Scientist: The target is a DUF7352 domain-containing protein from Bacteria candidate phyla: MRTIYKYPIPIEGAFEIELPTGAMILSFQSQNGVPCIWAMVDTGFVEEERSFRLFGTGHPIGNIPKGVSLHYIGTMQQSQIPPLVWHLFEEAKK

The starting binder is a nanobody, numbered sequentially along its chain: QVQLQESGGGLVQAGGSLRLSCAASGNTFSTYYMGWYRQAPGKEREFVAAISRRGRARYADSVKGRFTISRDNAKNTVYLQMNSLKPEDTAVYYCASINADYWGQGTQVTVSS

Co-folded model of the target and the binder:
Amino acid sequence: MRTIYKYPIPIEGAFEIELPTGAMILSFQSQNGVPCIWAMVDTGFVEEERSFRLFGTGHPIGNIPKGVSLHYIGTMQQSQIPPLVWHLFEEAKK
Amino acid sequence: QVQLQESGGGLVQAGGSLRLSCAASGNTFSTYYMGWYRQAPGKEREFVAAISRRGRARYADSVKGRFTISRDNAKNTVYLQMNSLKPEDTAVYYCASINADYWGQGTQVTVSS
Repeated sequence: MRTIYKYPIPIEGAFEIELPTGAMILSFQSQNGVPCIWAMVDTGFVEEERSFRLFGTGHPIGNIPKGVSLHYIGTMQQSQIPPLVWHLFEEAKK
Repeated sequence: QVQLQESGGGLVQAGGSLRLSCAASGNTFSTYYMGWYRQAPGKEREFVAAISRRGRARYADSVKGRFTISRDNAKNTVYLQMNSLKPEDTAVYYCASINADYWGQGTQVTVSS
């Protein structure tokens, strides 16, 4: 079945999510204070782990493995006071 | 439409155990990332546990080591085993299909001191 599913994510510098093969990530937003991604998926496909990096504004971007690039997904404002803004990337093989 | 029905709530003494079940209607249960949430009187609903389609579990820090989420896709059922219960675990517990936003009606858990 082809559909759009929501996936809550942890606020962690690196994490993995199980997604159906070929899932297309559509957005990264907060829903009721919970950081989430939405992806177009086919639920009949085998799931695989996909790897992500989460950075705050002004935080250093380091410790990227050789042969890995970062693909930008989106930016989410978690709070205004104190200002907490997160930038989500997916790791990709070069 | 998917319907979720919780069961297994009740009154239990502190230090005791309880097992919640959530049965799902329909044929899409195996595609869902399933979870348990709880809401105490006067408080916001909070995350308790989640389980992926393949059985990878996540827990809120307040319940790690005490609660275990599991699923049986053949029975369209998700479970929450709650051990070492504390009075602060008292709440209505809700089952959810997290990726599709279906919610159960909730089951009351009361932990007496």

Colleague: All structures and binding changes here are computed by a model, not measured.

Scientist: True or false: R56H, in the binder's CDR2, is predicted to strengthen binding.

Colleague: False; predicted binding gets weaker, and the starting design remains the baseline. Histidine is shorter than arginine and mostly uncharged, but neither version can be placed reliably on the target, so no contact explains the drop.

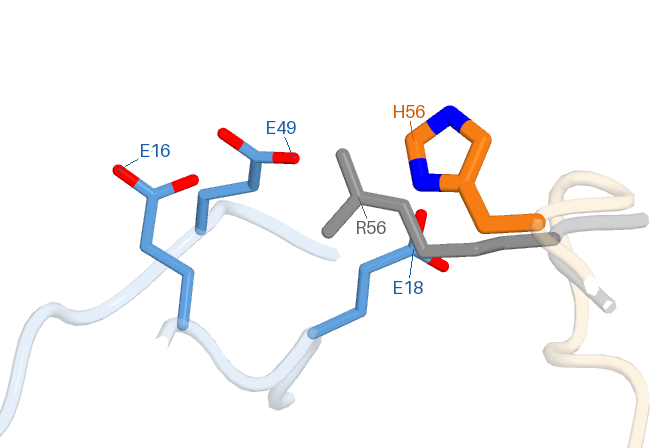
R56H is shown with the old side chain in gray, the new one in orange, and target Glu16, Glu18 and Glu49 in blue. Here and below, any dashes link polar atoms that lie close in one sampled model; some don't hold up in repeat predictions, and the text doesn't count them.

Scientist: Do Y33V in CDR1 and R58I in CDR2 make a better or a worse binder?

Colleague: A worse one, by prediction. They replace an aromatic ring and a positive charge with compact hydrophobic groups. The binding position is uncertain both before and after, which leaves the cause open.

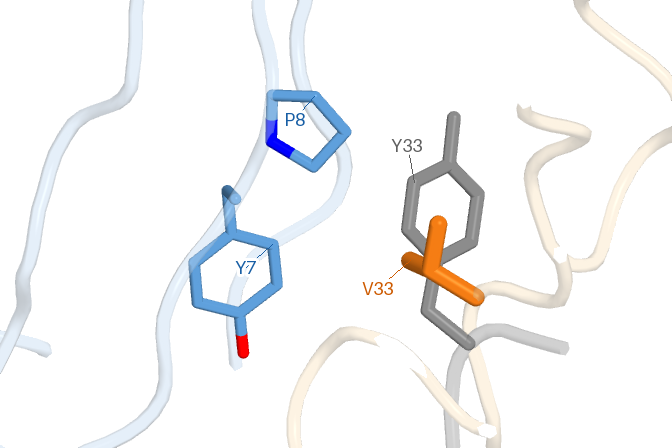
Y33V is shown with target Tyr7 and Pro8.

Scientist: Is predicted binding lower or higher after Y32N and S52Y?

Colleague: Much higher, and this mutant becomes the baseline. The binder now takes up a well-defined position. In CDR1, Asn32 rests against target Tyr5 and hydrogen-bonds to target Glu47. In CDR2, Tyr52 lies against target Tyr7, Ile17 and Glu18. Its ring plausibly covers a surface that serine is too small to reach, though the two mutations arrive together and neither can claim the gain alone.

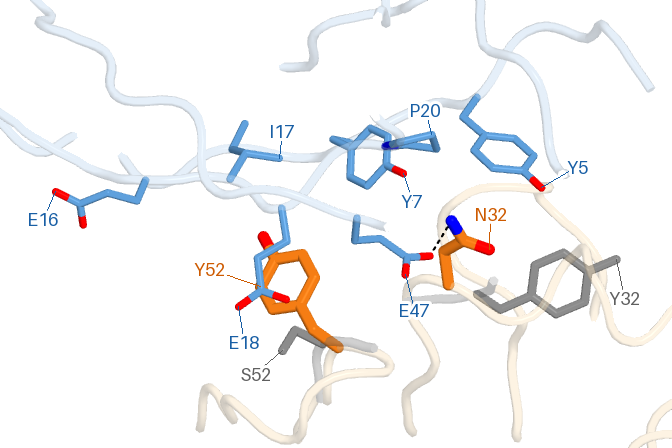
Y32N and S52Y are shown with target Tyr5, Tyr7, Ile17, Glu18 and Glu47, the old binder overlaid on the new pose.

Scientist: Does the R58I, N99T mutant retain, exceed or fall short of the baseline's predicted binding?

Colleague: It falls far short. In the baseline, binder Arg58 touches target Pro10, while Asn99 in CDR3 sits against target Tyr5 and Tyr7 and shares a backbone-to-backbone hydrogen bond with target Lys6. The mutant has no dependable placement, so the damage cannot be traced to either site.

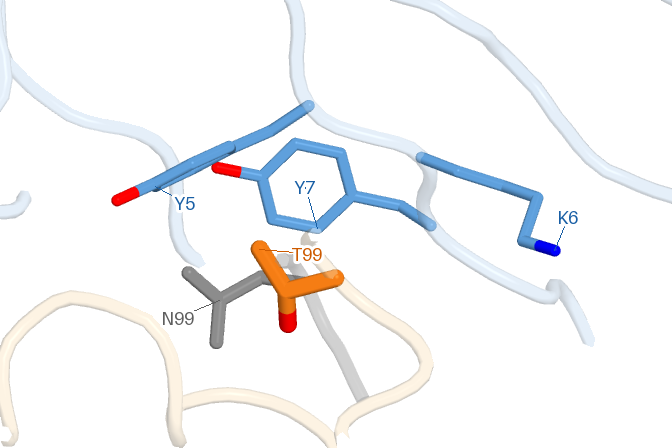
N99T is shown with target Tyr5, Lys6 and Tyr7.

Scientist: Does pairing Y33V with N99T improve binding?

Colleague: No, it makes predicted binding much worse. Binder Tyr33 and Asn99 both lean on target Tyr7, and with both replaced the model no longer settles on a complex. Disturbing two neighbours of one ring may be too much, but that is an inference.

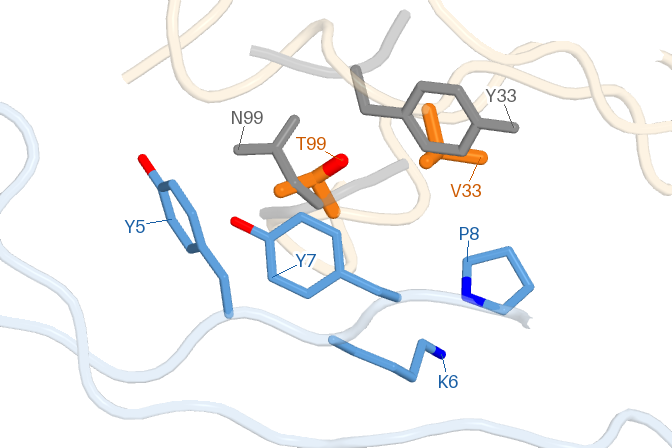
N99T and Y33V are shown with target Tyr5, Lys6, Tyr7 and Pro8.

Scientist: How do N99T and D101E, both in CDR3, affect affinity?

Colleague: Predicted affinity decreases sharply. Binder Thr99 keeps the asparagine's contacts, and Glu101 keeps the salt bridge to target Lys6 while also pressing against it. The losses lie in CDR1: binder Asn32 moves its hydrogen bond from target Glu47 to Tyr7, and binder Tyr33 comes away from that tyrosine.

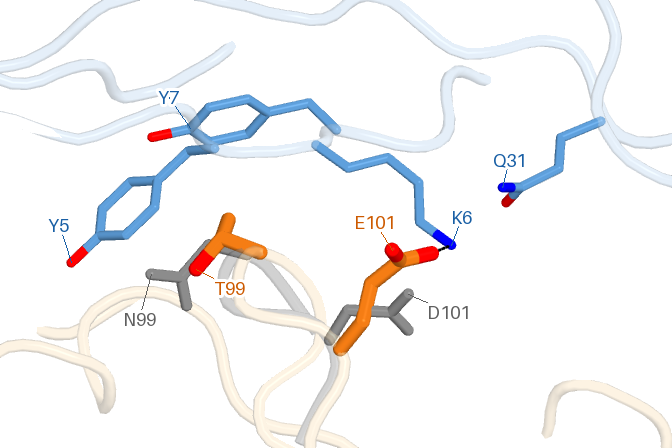
N99T and D101E are shown with target Tyr5, Lys6, Tyr7 and Gln31.

Scientist: True or false: Y52S with N99Q strengthens binding.

Colleague: False; computed binding gets far weaker. Returning to serine removes the ring that meets target Tyr7, Ile17 and Glu18, while glutamine lengthens the side chain beside target Tyr5 and Tyr7. The binder's position becomes uncertain again. This fits an anchoring role for its Tyr52, without isolating it.

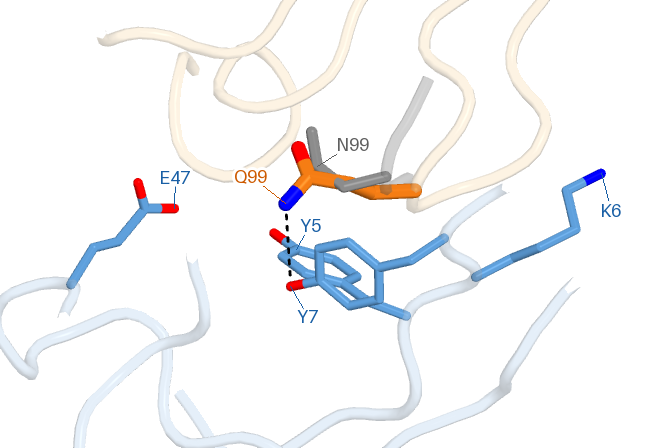
N99Q is shown with target Tyr5, Lys6, Tyr7 and Glu47.

Scientist: Would Y33M and Y52Q give a better or a worse binder?

Colleague: A much worse binder, the model predicts. Binder Met33 reaches target Pro8 as well as Tyr7, and binder Arg56 trades a hydrogen bond for salt bridges to target Glu16 and Glu49. But binder Gln52 holds only target Glu18, hydrogen-bonding to its backbone and giving up Tyr7 and Ile17. The new polar contacts apparently cannot replace two aromatic rings.

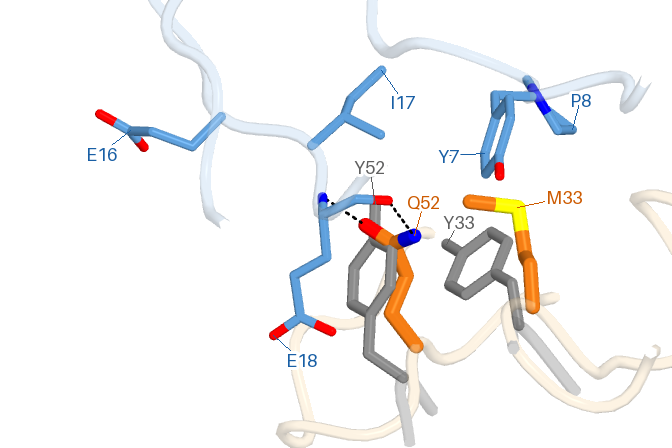
Y52Q and Y33M are shown with target Tyr7, Pro8, Glu16, Ile17 and Glu18.

Scientist: Does N99T alone retain, exceed or fall short of the baseline?

Colleague: It falls far short in predicted binding. Threonine preserves the contacts with target Tyr5 and Tyr7 and the backbone bond to Lys6, yet binder Tyr33 loses its hold on target Tyr7. Threonine branches close to the backbone and may disturb the neighbouring fit. This mutation could account for much of the loss in the earlier pairs containing it.

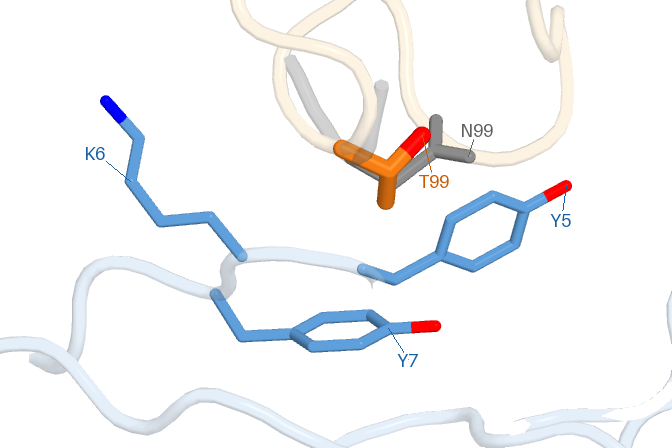
N99T is shown beside target Tyr5, Lys6 and Tyr7.

Scientist: Do R53D and R58Q in CDR2 improve binding?

Colleague: No, modelled binding is far worse, with no reliable arrangement of the complex. Binder Arg53 forms a salt bridge with target Glu47, so an aspartate there probably turns attraction into repulsion. Replacing binder Arg58, next to target Pro10, may also contribute.

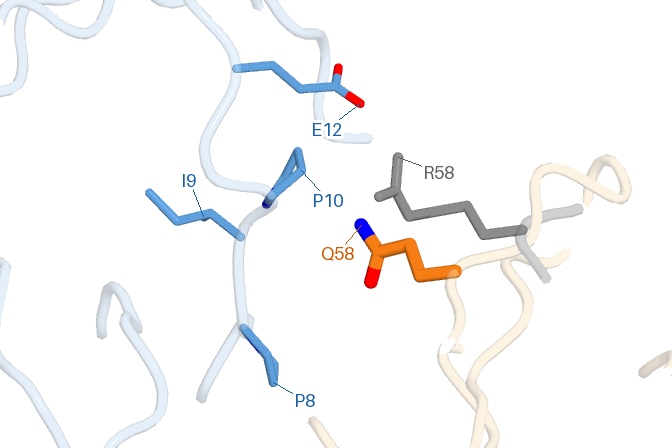
R58Q is shown with target Pro8, Ile9, Pro10 and Glu12.

Scientist: What do Y33V and R58I do to affinity on the present baseline?

Colleague: Predicted affinity increases, and both join Y32N and S52Y in the baseline. Binder Val33 touches target Pro8 as well as Tyr7, and Ile58 spans target Pro8, Ile9 and Pro10, where arginine meets only Pro10. Compact hydrophobic side chains seem to suit this nonpolar stretch. Elsewhere, binder Ser30 meets target Tyr5, framework Tyr37 hydrogen-bonds to target Lys6, and framework Phe47 meets target Val34, although binder Asn32 loses its contact with target Tyr5 and its bond to Glu47. The same pair hurts the starting design, so its value depends on the mutations already present.

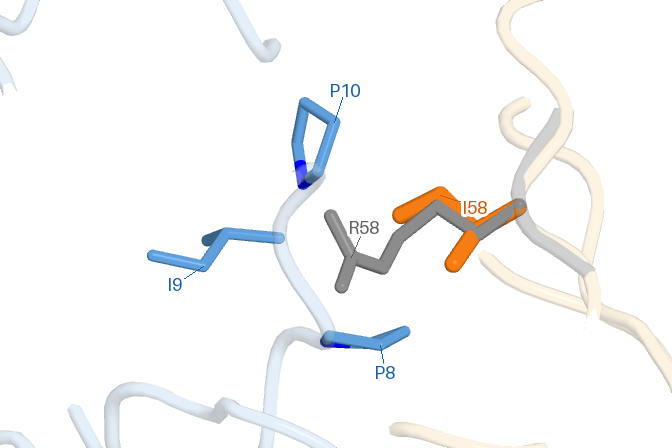
R58I is shown with target Pro8, Ile9 and Pro10, the old binder overlaid on the new pose.

Scientist: True or false: V33L with I98L strengthens binding.

Colleague: False; predicted binding gets much weaker. Binder Val33 and CDR3's Ile98 both rest on target Pro8. In the mutant, Leu33 only grazes target Lys6, Tyr7 and Pro8, and Leu98 makes no lasting contact. Binder Ser30, Tyr37 and Tyr52 each lose a contact too. Leucine is similarly hydrophobic, so shape is the likely problem.

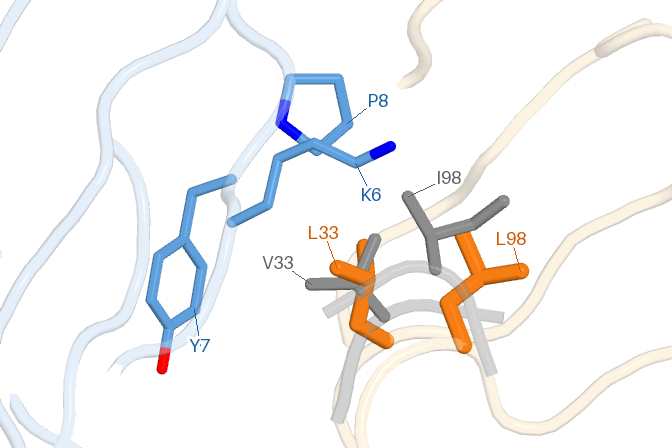
V33L and I98L are shown with target Lys6, Tyr7 and Pro8.

Scientist: Does D101E by itself make a better or a worse binder?

Colleague: Neither; predicted binding stays comparable, and the baseline keeps Asp101. Either acid forms a salt bridge with target Lys6, and the longer glutamate's extra contact with that lysine brings no evident benefit.

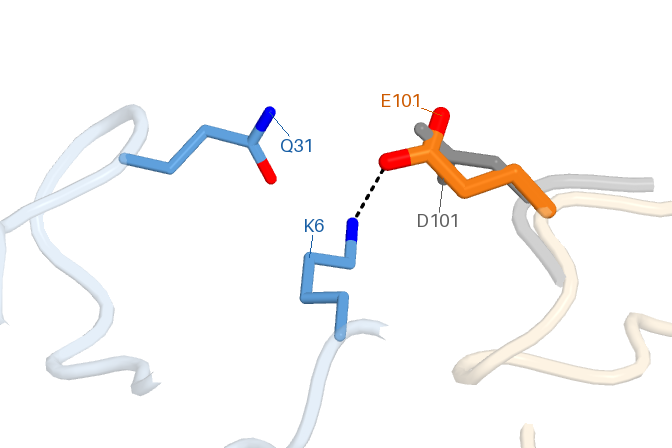
D101E is shown with target Lys6 and Gln31.

Scientist: Is binding lower or higher after I98R?

Colleague: Far lower in the prediction. Binder Ile98 sits on target Pro8, whereas arginine lies against target Tyr5. Binder Phe29 gains a contact with target Thr43, but Ser30, Tyr37 and Tyr52 lose theirs with target Tyr5, Lys6 and Glu18, respectively. As with leucine here, leaving the proline seems to unsettle the wider interface.

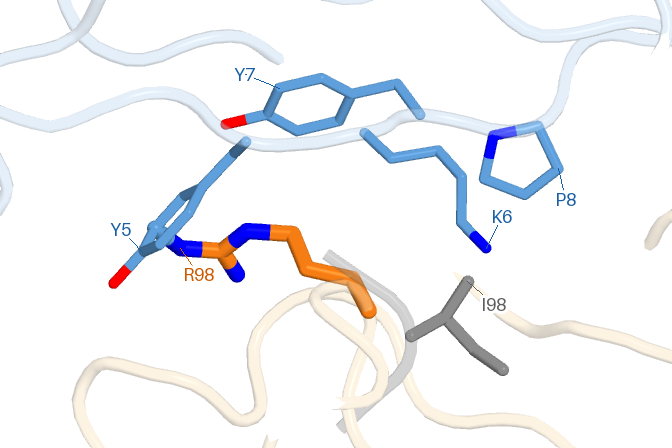
I98R is shown with target Tyr5, Lys6, Tyr7 and Pro8.

Scientist: Does F29D, in CDR1, retain, exceed or fall short of the baseline's predicted binding?

Colleague: It exceeds it, and F29D is carried forward. Binder Phe29 only brushes target Tyr5, and Asp29 only brushes target Tyr5 and Gly44, so direct contacts explain little. The benefit may be indirect: binder Asn32 regains its contact with target Tyr5 and its hydrogen bond to Glu47, though it packs less against that glutamate and binder Ser30 and Tyr37 lose contacts.

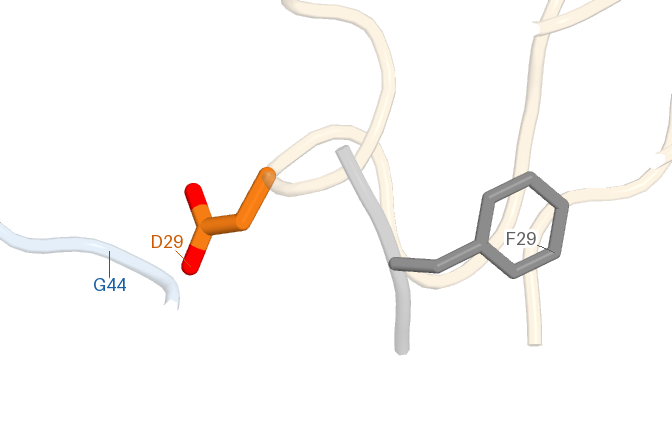
F29D is shown with target Gly44, the old binder overlaid on the new pose.

Scientist: Does V33L alone improve binding?

Colleague: No, it makes predicted binding worse. Leucine keeps target Tyr7 but loses Pro8. Binder Tyr52 gives up target Tyr7 and a hydrogen bond to the backbone of Pro8, and binder Phe47 leaves target Val34. The gains, including salt bridges from binder Arg56 to target Glu18 and binder Asp101 to target Lys6, do not compensate. The longer side chain may push its neighbours out of place.

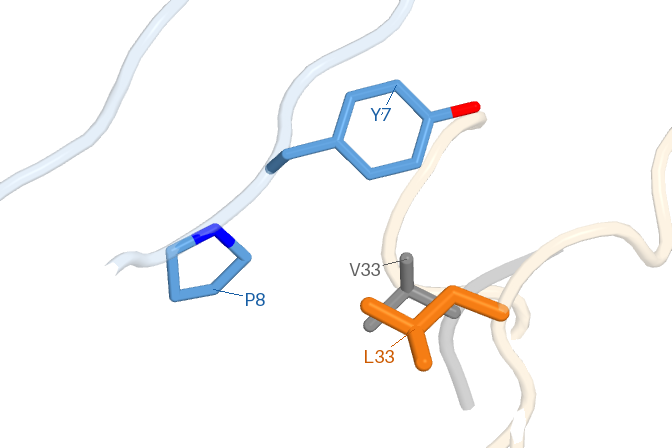
V33L is shown with target Tyr7 and Pro8.

Scientist: What is the effect of V33Y with N99A on affinity?

Colleague: Computed affinity decreases greatly. Binder Tyr33 touches target Tyr7 but misses Pro8, while Ala99 keeps target Tyr5 and the backbone bond to Lys6 and adds Tyr7. Binder Phe47 and Tyr52 again part from target Val34 and Tyr7, and binder Asn32 moves its hydrogen bond from target Glu47 to Tyr7. The resemblance to V33L suggests crowding, but alanine's share is unknown.

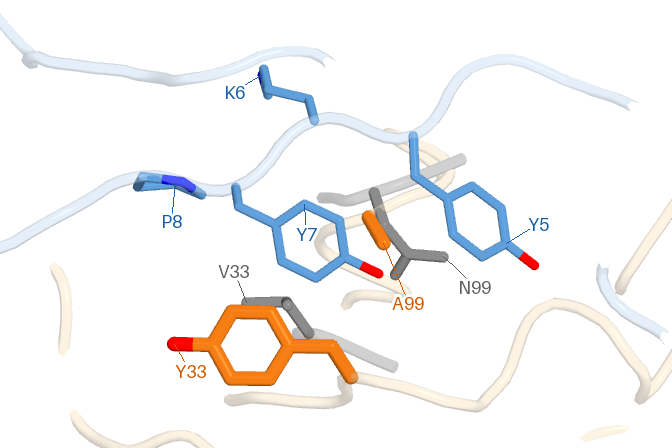
N99A and V33Y are shown with target Tyr5, Lys6, Tyr7 and Pro8.

Scientist: True or false: N99Y with D101P strengthens binding.

Colleague: False; it is predicted to be far weaker. Binder Tyr99 lies against target Tyr5 and Lys6 and hydrogen-bonds to the lysine's backbone, but the backbone-to-backbone pairing is gone. Binder Asn32 also loses target Tyr5 and its bond to Glu47. Neither Asp101 in this baseline nor its proline replacement holds the target steadily, though proline could distort CDR3.

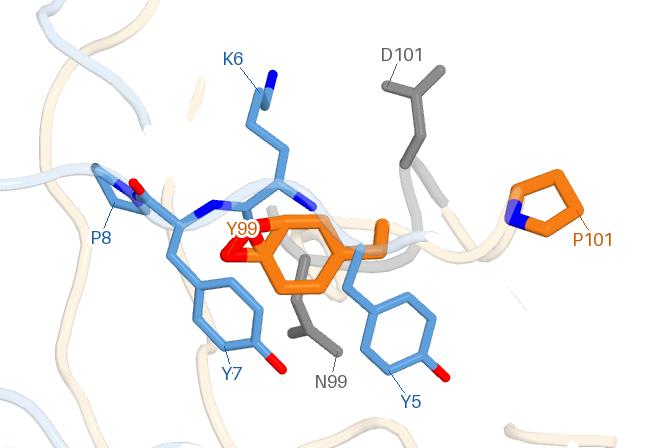
N99Y and D101P are shown with target Tyr5, Lys6, Tyr7 and Pro8.

Scientist: Does R54D, in CDR2, make a better or a worse binder?

Colleague: A far worse one, as modelled. Binder Arg54 lies along target Glu18, hydrogen-bonds to it through its own backbone, and forms a salt bridge with target Glu49. With aspartate, no convincing complex emerges, probably because a negative charge is repelled by both glutamates.

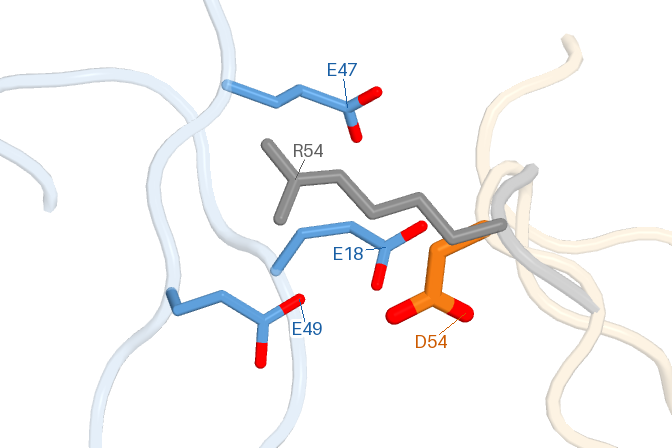
R54D is shown with target Glu18, Glu47 and Glu49, the mutant overlaid on the earlier design's pose.

Scientist: Which design comes out best overall?

Colleague: The one carrying F29D, Y32N, Y33V, S52Y and R58I, with a confidently modelled interface and far better predicted binding than the start: QVQLQESGGGLVQAGGSLRLSCAASGNTDSTNVMGWYRQAPGKEREFVAAIYRRGRAIYADSVKGRFTISRDNAKNTVYLQMNSLKPEDTAVYYCASINADYWGQGTQVTVSS

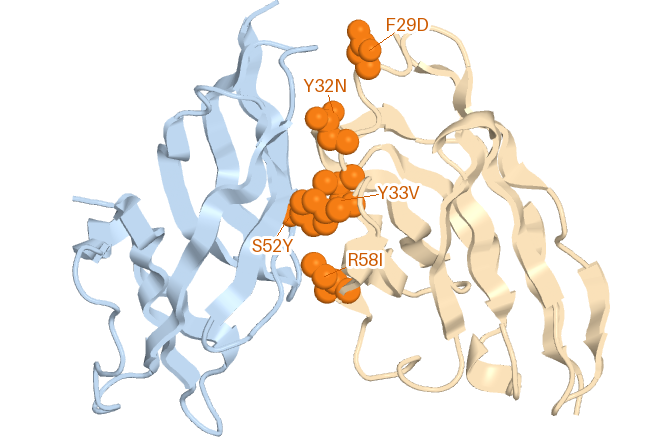
The final complex is shown with the target in pale blue, the binder in pale orange, and the side chains that differ from the start as orange spheres.

Scientist: What does this target want from a binder?

Colleague: The predictions favor closely fitted packing along target Tyr5 to Pro10. On the binder, that means an aromatic Tyr52 reaching from target Tyr7 to Ile17 and Glu18, with compact, branched Val33, Ile58 and Ile98 around target Pro8. Two small amides complete this side: binder Asn32 links target Tyr5 and Glu47, and binder Asn99 touches target Tyr5 while pairing with the backbone of Lys6. The evidence for Asn32, Tyr52 and Ile58 comes only from paired mutations.

They also favor positive charge in CDR2, where Arg53, Arg54 and Arg56 meet target Glu47, Glu49 and Glu12, respectively, and aspartate over phenylalanine at the binder's peripheral position 29.

They argue against acids facing those glutamates from CDR2, enlarging binder Val33, and replacing binder Ile98 or Asn99. Even a modest change such as V33L or N99T can lower predicted binding, apparently by costing neighbouring residues their contacts.